Side-chain swaps in a minibinder against a dienelactone hydrolase family protein

The target is a dienelactone hydrolase family protein from Pseudomonadota.

Target sequence: MNEQTSGWIRLRAADGHGFRAYHAPARGEEIGRILLAPEIFGINRHIRAVCDGFAADGYRVVAPDLFERAEPAVELAYDEAGVARGRALKGRVSTDDALLDLTAALDALGGAAAMVGYCWGGSLTWMAAARLPLRAAIGYYGGDIGKNLDASPRAPTLLHFGEQDHAIPLSVAEAVRARHPTVAVHLYPAGHGFNCDERGSHHPASAALARTRTLGLLRAVF

Starting binder sequence: MSEFSPEEIERLLRRLFSNKSFDIKDFLDRVFAGSSDEEEKEFAKEVLLELLEGFRNFYEKNRSNPEGYETAIKQLLQWFRAYLRVLR

A model of the two together, with the target as the first chain:
Amino acid sequence: MNEQTSGWIRLRAADGHGFRAYHAPARGEEIGRILLAPEIFGINRHIRAVCDGFAADGYRVVAPDLFERAEPAVELAYDEAGVARGRALKGRVSTDDALLDLTAALDALGGAAAMVGYCWGGSLTWMAAARLPLRAAIGYYGGDIGKNLDASPRAPTLLHFGEQDHAIPLSVAEAVRARHPTVAVHLYPAGHGFNCDERGSHHPASAALARTRTLGLLRAVF
Amino acid sequence: MSEFSPEEIERLLRRLFSNKSFDIKDFLDRVFAGSSDEEEKEFAKEVLLELLEGFRNFYEKNRSNPEGYETAIKQLLQWFRAYLRVLR
């Protein structure tokens, strides 16, 4: 992999599926590795900026293009059409297939990565924490976590939810705390997608605090 | 406290299970008393306090389930190992 600049690499899942992943090499001395799972908008400009931001903090990042199971090179805007298209594409990618691609990306990181995921990627991070040997799992506003409470994370797991997230009732955070007392759960006065600075739901104070907590756990496990 | 071994932390966590009056905040203050990074220390204590309080409630509801307690102790030790490694 190119040690100096972010770019695309090709990976291959155990079932033979080839796909691209965004790779951001760590700036300076590499202090850890991150497997990053995207929202439903593909590896768009925002997700690439998120990867590059962690790289600037000293992490090597790999973000698999999970939509390539359905369609290559998807990048969607944060508008009504992009939401509709992204939901349709998510519906064409099974969780098991996404986990195959995430496994291949973890292997490309040497098998010693923490995982960070947003929205759909937050849900996938929750499910991956039960199946993959992660150093840590950090999920932002994962909408499918409430349906998968029987998953049992195998590593320190940190979840960030918005109190005004209309897609994720507060009862989900309550249920995670009750079922999994060793999973850290934080609530913010914000809606769905509060970390995304390209969306109207962006909430700068909540995004900053969640990022501080995320970086704190990342430093602890590396 | 850099002198807290994994075995000592595990023993103290088990006392938390058996003693409702265990002072979790005092315990965390003692574990991290020697840590030099005040900001990292406070984030670690914030997370661990919430986990230990939640765990106390879990213990009360699951007194007859020793496998559930053992799993939770192992998971809490993962959290402590992570933060103590960084903070020393």

All structures and binding effects described here are computed, not measured.

The first variant, Glu40Leu/Leu51Tyr, alters helix 3 of the starting binder, which serves as the initial reference. Glu40 forms a salt bridge with target Arg219, and Leu51 rests against target Thr182, Val183 and Ala184. Predicted affinity decreases sharply. No reliable complex emerges; the lost charge pair, the bulkier ring or both could be responsible.

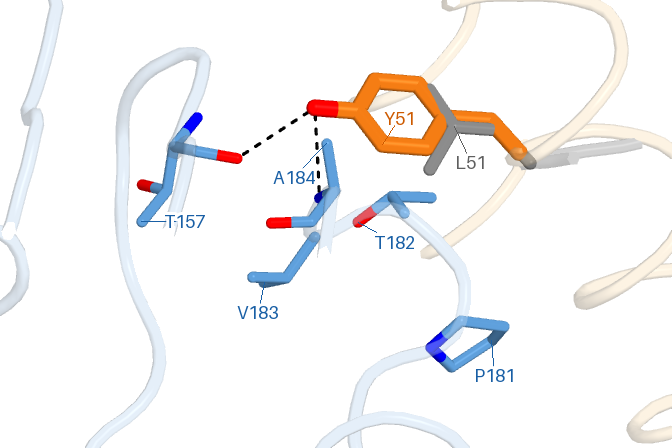
Leu51Tyr near target Thr182, Val183 and Ala184, with the old side chain in gray, the new one in orange and target residues in blue. Here and below, any dashes link polar atoms that lie close in one sampled model; the description keeps to bonds found in a majority of the models.

Leu51Trp changes only the leucine lying against target Thr182 to Ala184. Modelled affinity is greatly reduced. The binder has no dependable placement, which suggests that this stretch of the target leaves too little room for an indole ring.

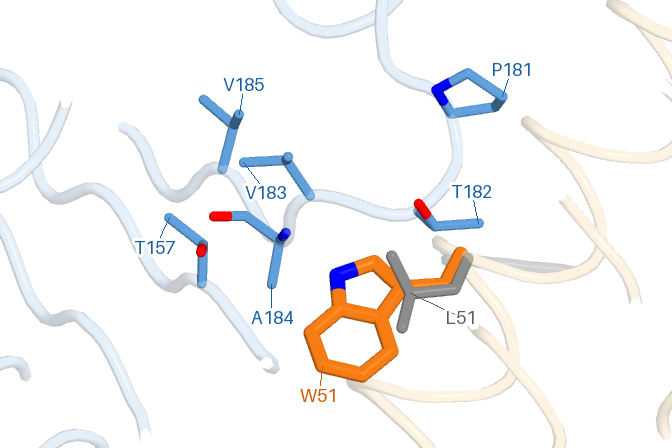
Leu51Trp laid onto the reference pose, beside target Thr157 and Pro181 to Val185.

Ala72Glu/Ala82Trp replaces two helix 4 alanines, the first grazing target Thr182 and the second target Ala220 and Val221. The variant is predicted to leave the binder far less able to bind. Its docking is uncertain. Small side chains may let this helix approach the target closely, but neither swap is tested alone.

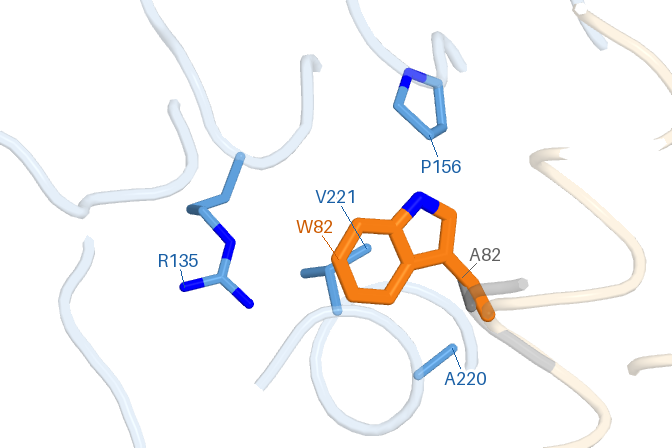
Ala82Trp with target Arg135, Pro156, Ala220 and Val221.

Glu50Asp shortens a helix 3 side chain that only brushes target Val185 and His186. Computed affinity stands about level with that of the reference, and the swap is not kept. Asp50 makes no lasting contact, so the original acid probably contributes little.

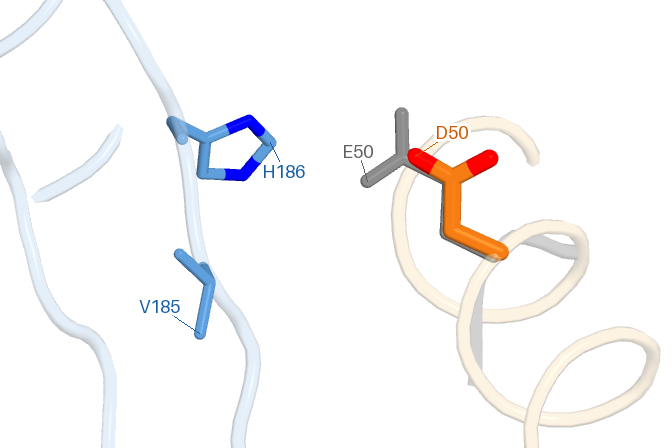
Glu50Asp with target Val185 and His186.

Glu50Gln replaces the same glutamate, at the edge of target Val185 and His186, with a neutral amide of equal length. Binding is expected to be much improved, and this variant becomes the reference. Gln50 lies against target Val185 and hydrogen bonds to its backbone, while binder Val86 gains contact with target Arg219. Unlike a carboxylate, an amide can donate as well as accept hydrogen bonds, which plausibly suits the backbone of this target strand.

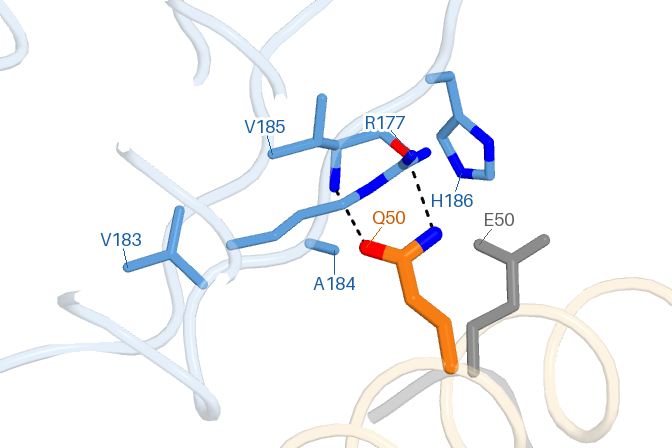
Glu50Gln with target Arg177 and Val183 to His186.

Glu46Phe/Tyr83Glu changes a helix 3 glutamate paired with target Arg213 and a helix 4 tyrosine resting on target Ala220. The binder is now predicted to bind far less readily. No trustworthy arrangement is found. Breaking the salt bridge and putting a charge beside a nonpolar surface could each be costly.

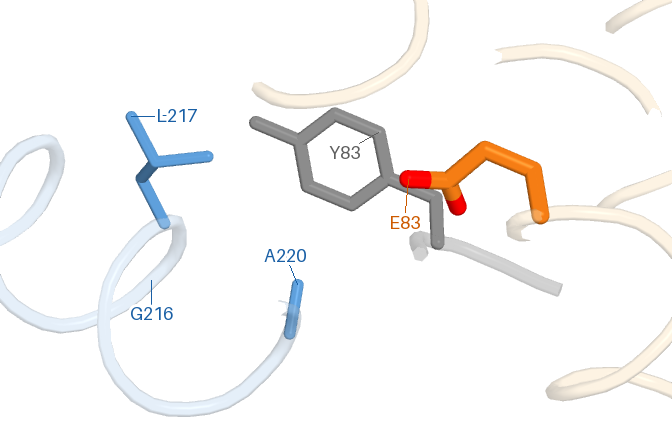
Tyr83Glu laid onto the reference pose, near target Gly216, Leu217 and Ala220.

Glu46Gln/Phe58Leu neutralizes the partner of target Arg213 and replaces a helix 3 ring that contacts target Pro181. Predicted affinity decreases steeply relative to the reference. The complex cannot be modelled with confidence. Either the charge pair or the fit of an aromatic ring against proline may matter, and their effects cannot be separated here.

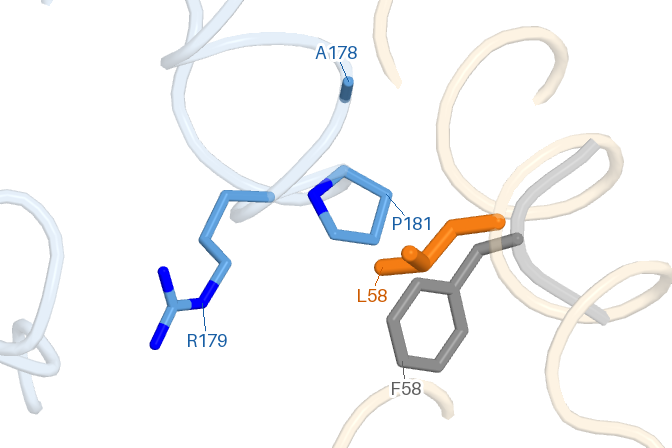
Phe58Leu laid onto the reference pose, near target Ala178, Arg179 and Pro181.

Lys20Thr alters a binder loop residue with no persistent target contact. Modelled affinity is essentially unchanged, and the reference keeps its lysine. Thr20 also stays clear of the target, as befits a position outside the interface.

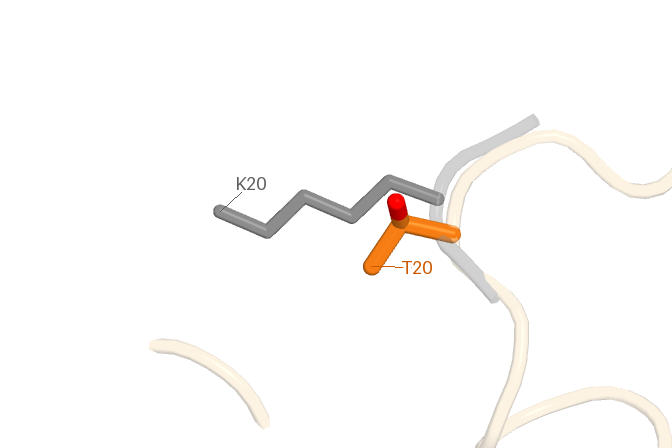
Lys20Thr, with no target residue close enough to be drawn.

Gln50Lys/Leu51Phe changes two neighbors, the glutamine bonded to the backbone of target Val185 and the leucine against target Thr182 to Ala184. The variant is predicted to be much less able to bind. It yields no credible bound structure. Lysine may fail to reproduce the amide's hydrogen bonding, and phenylalanine may fit poorly, as tryptophan appears to.

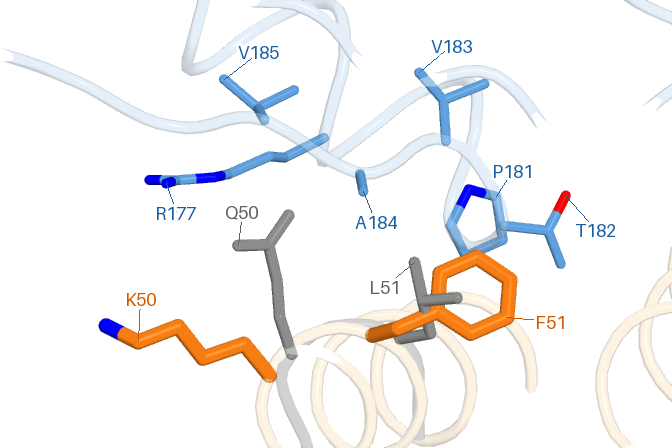
Gln50Lys/Leu51Phe laid onto the reference pose, with target Arg177 and Pro181 to Val185.

Glu46Ile puts a branched hydrocarbon in place of the acid paired with target Arg213. Computed affinity stands below that of the reference. Ile46 finds no stable partner, and binder Val86 loses its contact with target Arg219. This single swap supports the inference that the salt bridge helps hold the binder in place.

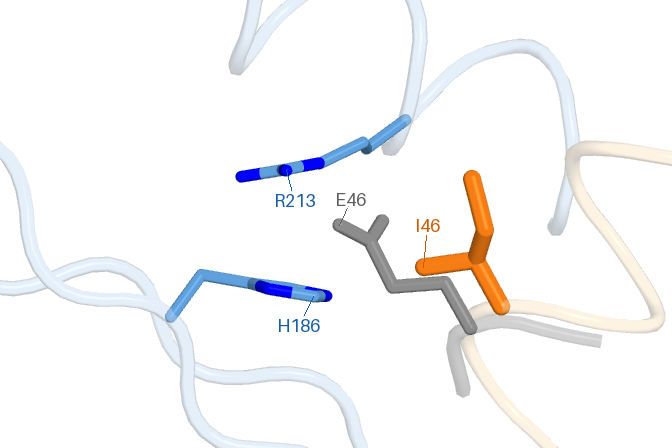
Glu46Ile with target His186 and Arg213.

Leu51Ser places a small polar residue where leucine meets target Thr182, Val183 and Ala184. Binding is expected to be greatly diminished. The binder again lacks a well-defined position. Since both smaller and larger replacements fare badly, the site probably favors the particular size and nonpolar shape of leucine.

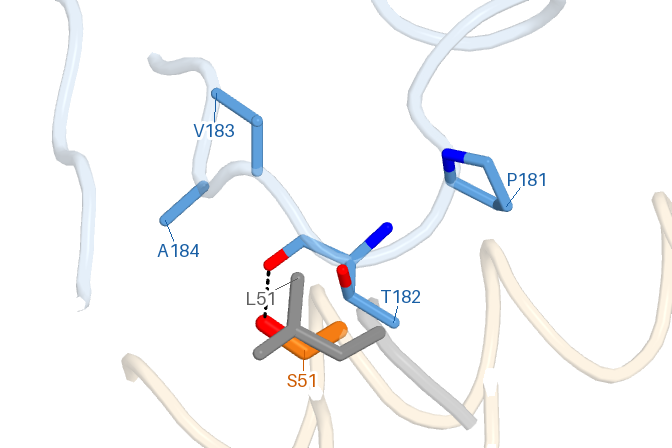
Leu51Ser with target Pro181 to Ala184.

Trp79Thr replaces a helix 4 indole that spans target Pro156, Thr157, Ala184 and Leu217 and hydrogen bonds to the backbone of target Thr182. The binder is now predicted to bind less readily. Thr79 only skims Pro156. Binder Tyr83 gains contact with target Leu217, but binder Leu76 leaves target Thr182, and binder Gln78 loses its hydrogen bond to the backbone of target Arg154. Threonine seems too small to fill the space between these target segments.

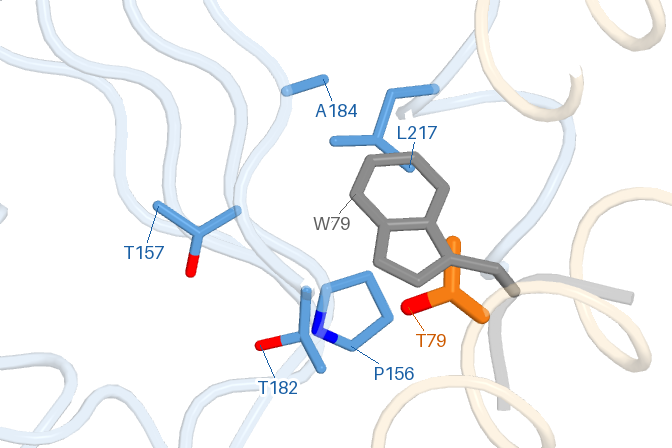
Trp79Thr with target Pro156, Thr157, Thr182, Ala184 and Leu217.

Gln75Leu/Trp79Thr repeats that swap and also replaces a helix 4 glutamine that hydrogen bonds to target Thr182 and the backbone of target Pro153. Predicted affinity decreases relative to the reference. Leu75 settles against target Arg154, Ala155 and Thr182, and Thr79 against target Pro156. Binder Gln50 and Tyr83 add contacts with target Ala184 and Leu217, respectively, while binder Leu76 and Gln78 suffer the same losses as before. The missing indole is the likely cause, given the similar outcome of Trp79Thr alone.

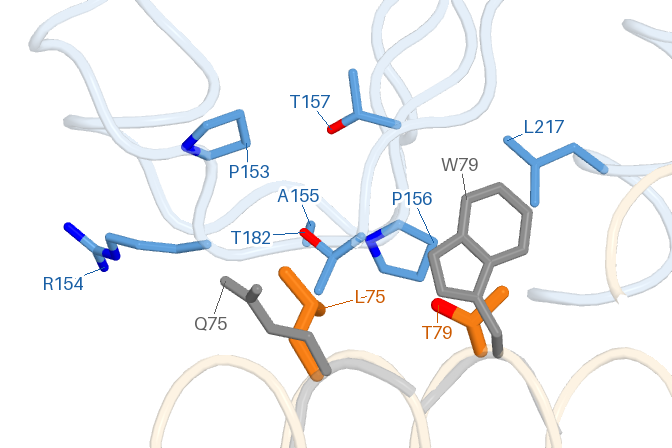
Gln75Leu/Trp79Thr with target Pro153 to Thr157, Thr182 and Leu217.

Gly54Gln/Gln75Leu adds a side chain to a helix 3 glycine that scarcely reaches target Pro181, and again replaces the glutamine bonded to target Pro153 and Thr182. Modelled affinity is improved, and both swaps join Glu50Gln in the reference. Gln54 lies along target Arg177 and Pro181, hydrogen bonding to Arg177 and to the backbone of target Pro181 and Val183. Leu75 contacts target Arg154, Ala155 and Thr182, while binder Gln78 loses its bond to the Arg154 backbone. The new polar network and nonpolar contacts plausibly outweigh the lost hydrogen bonds, although neither swap can be credited alone.

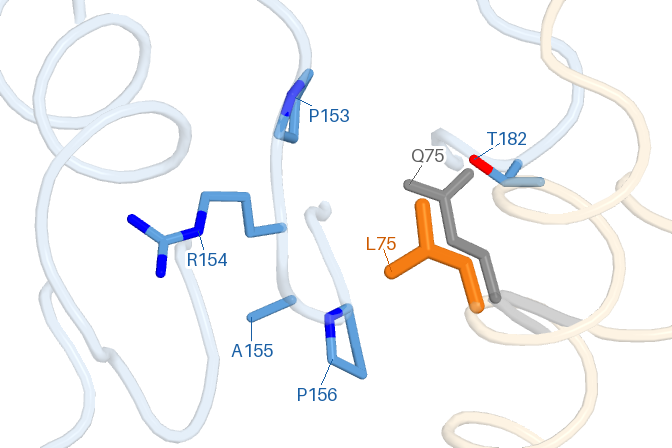
Gln75Leu with target Pro153 to Pro156 and Thr182.

Gln50Trp/Trp79Asn changes one residue on each contacting helix. Gln50 now touches target Arg177, Ala184 and Val185 and retains its backbone hydrogen bond, while Trp79 still meets target Pro156, Thr157, Thr182, Ala184 and Leu217. The variant is predicted to leave the binder far less able to bind. No convincing complex results, perhaps because both positions lose their bonds to the target backbone and asparagine cannot cover the surface that the indole does.

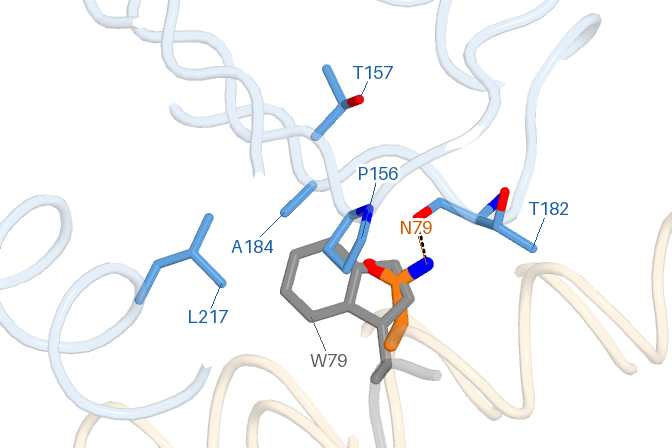
Trp79Asn with target Pro156, Thr157, Thr182, Ala184 and Leu217.

The best design overall is Glu50Gln/Gly54Gln/Gln75Leu, with a confidently modelled interface and predicted binding far better than that of the starting binder.

Final binder sequence: MSEFSPEEIERLLRRLFSNKSFDIKDFLDRVFAGSSDEEEKEFAKEVLLQLLEQFRNFYEKNRSNPEGYETAIKLLLQWFRAYLRVLR

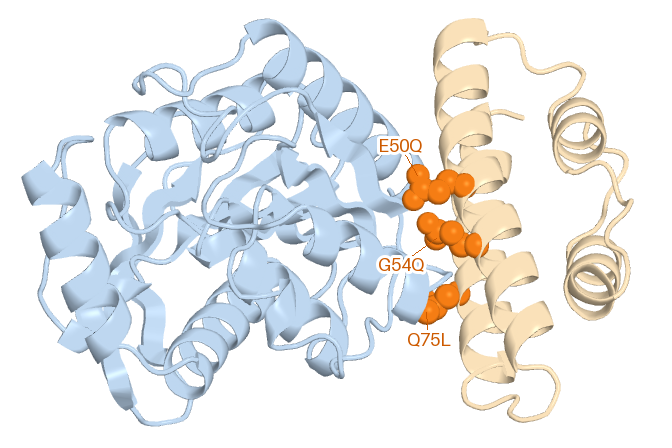
The whole final complex, with the target in pale blue, the binder in pale orange and the side chains that differ from the start as orange spheres.

The predictions favor a binder whose helices 3 and 4 combine a closely fitted nonpolar center with hydrogen bonds to the target backbone. The center calls for leucine at binder position 51, against target Thr182 to Ala184, and tryptophan at 79, reaching from target Pro156 to Leu217. Beside it, glutamine at 50 is preferred to either acid for bonding to target Val185. Glutamine at 54 and leucine at 75 are favored as a pair, the first engaging target Arg177, Pro181 and Val183 and the second covering target Arg154, Ala155 and Thr182. Glutamate at 46 suits target Arg213.

The predictions argue against aromatic or small polar residues at binder position 51, a small residue at 79 and loss of the charge at 46. Keeping binder Glu40, Phe58, Tyr83 and the alanines at 72 and 82 also appears prudent, although the evidence for each comes only from paired swaps.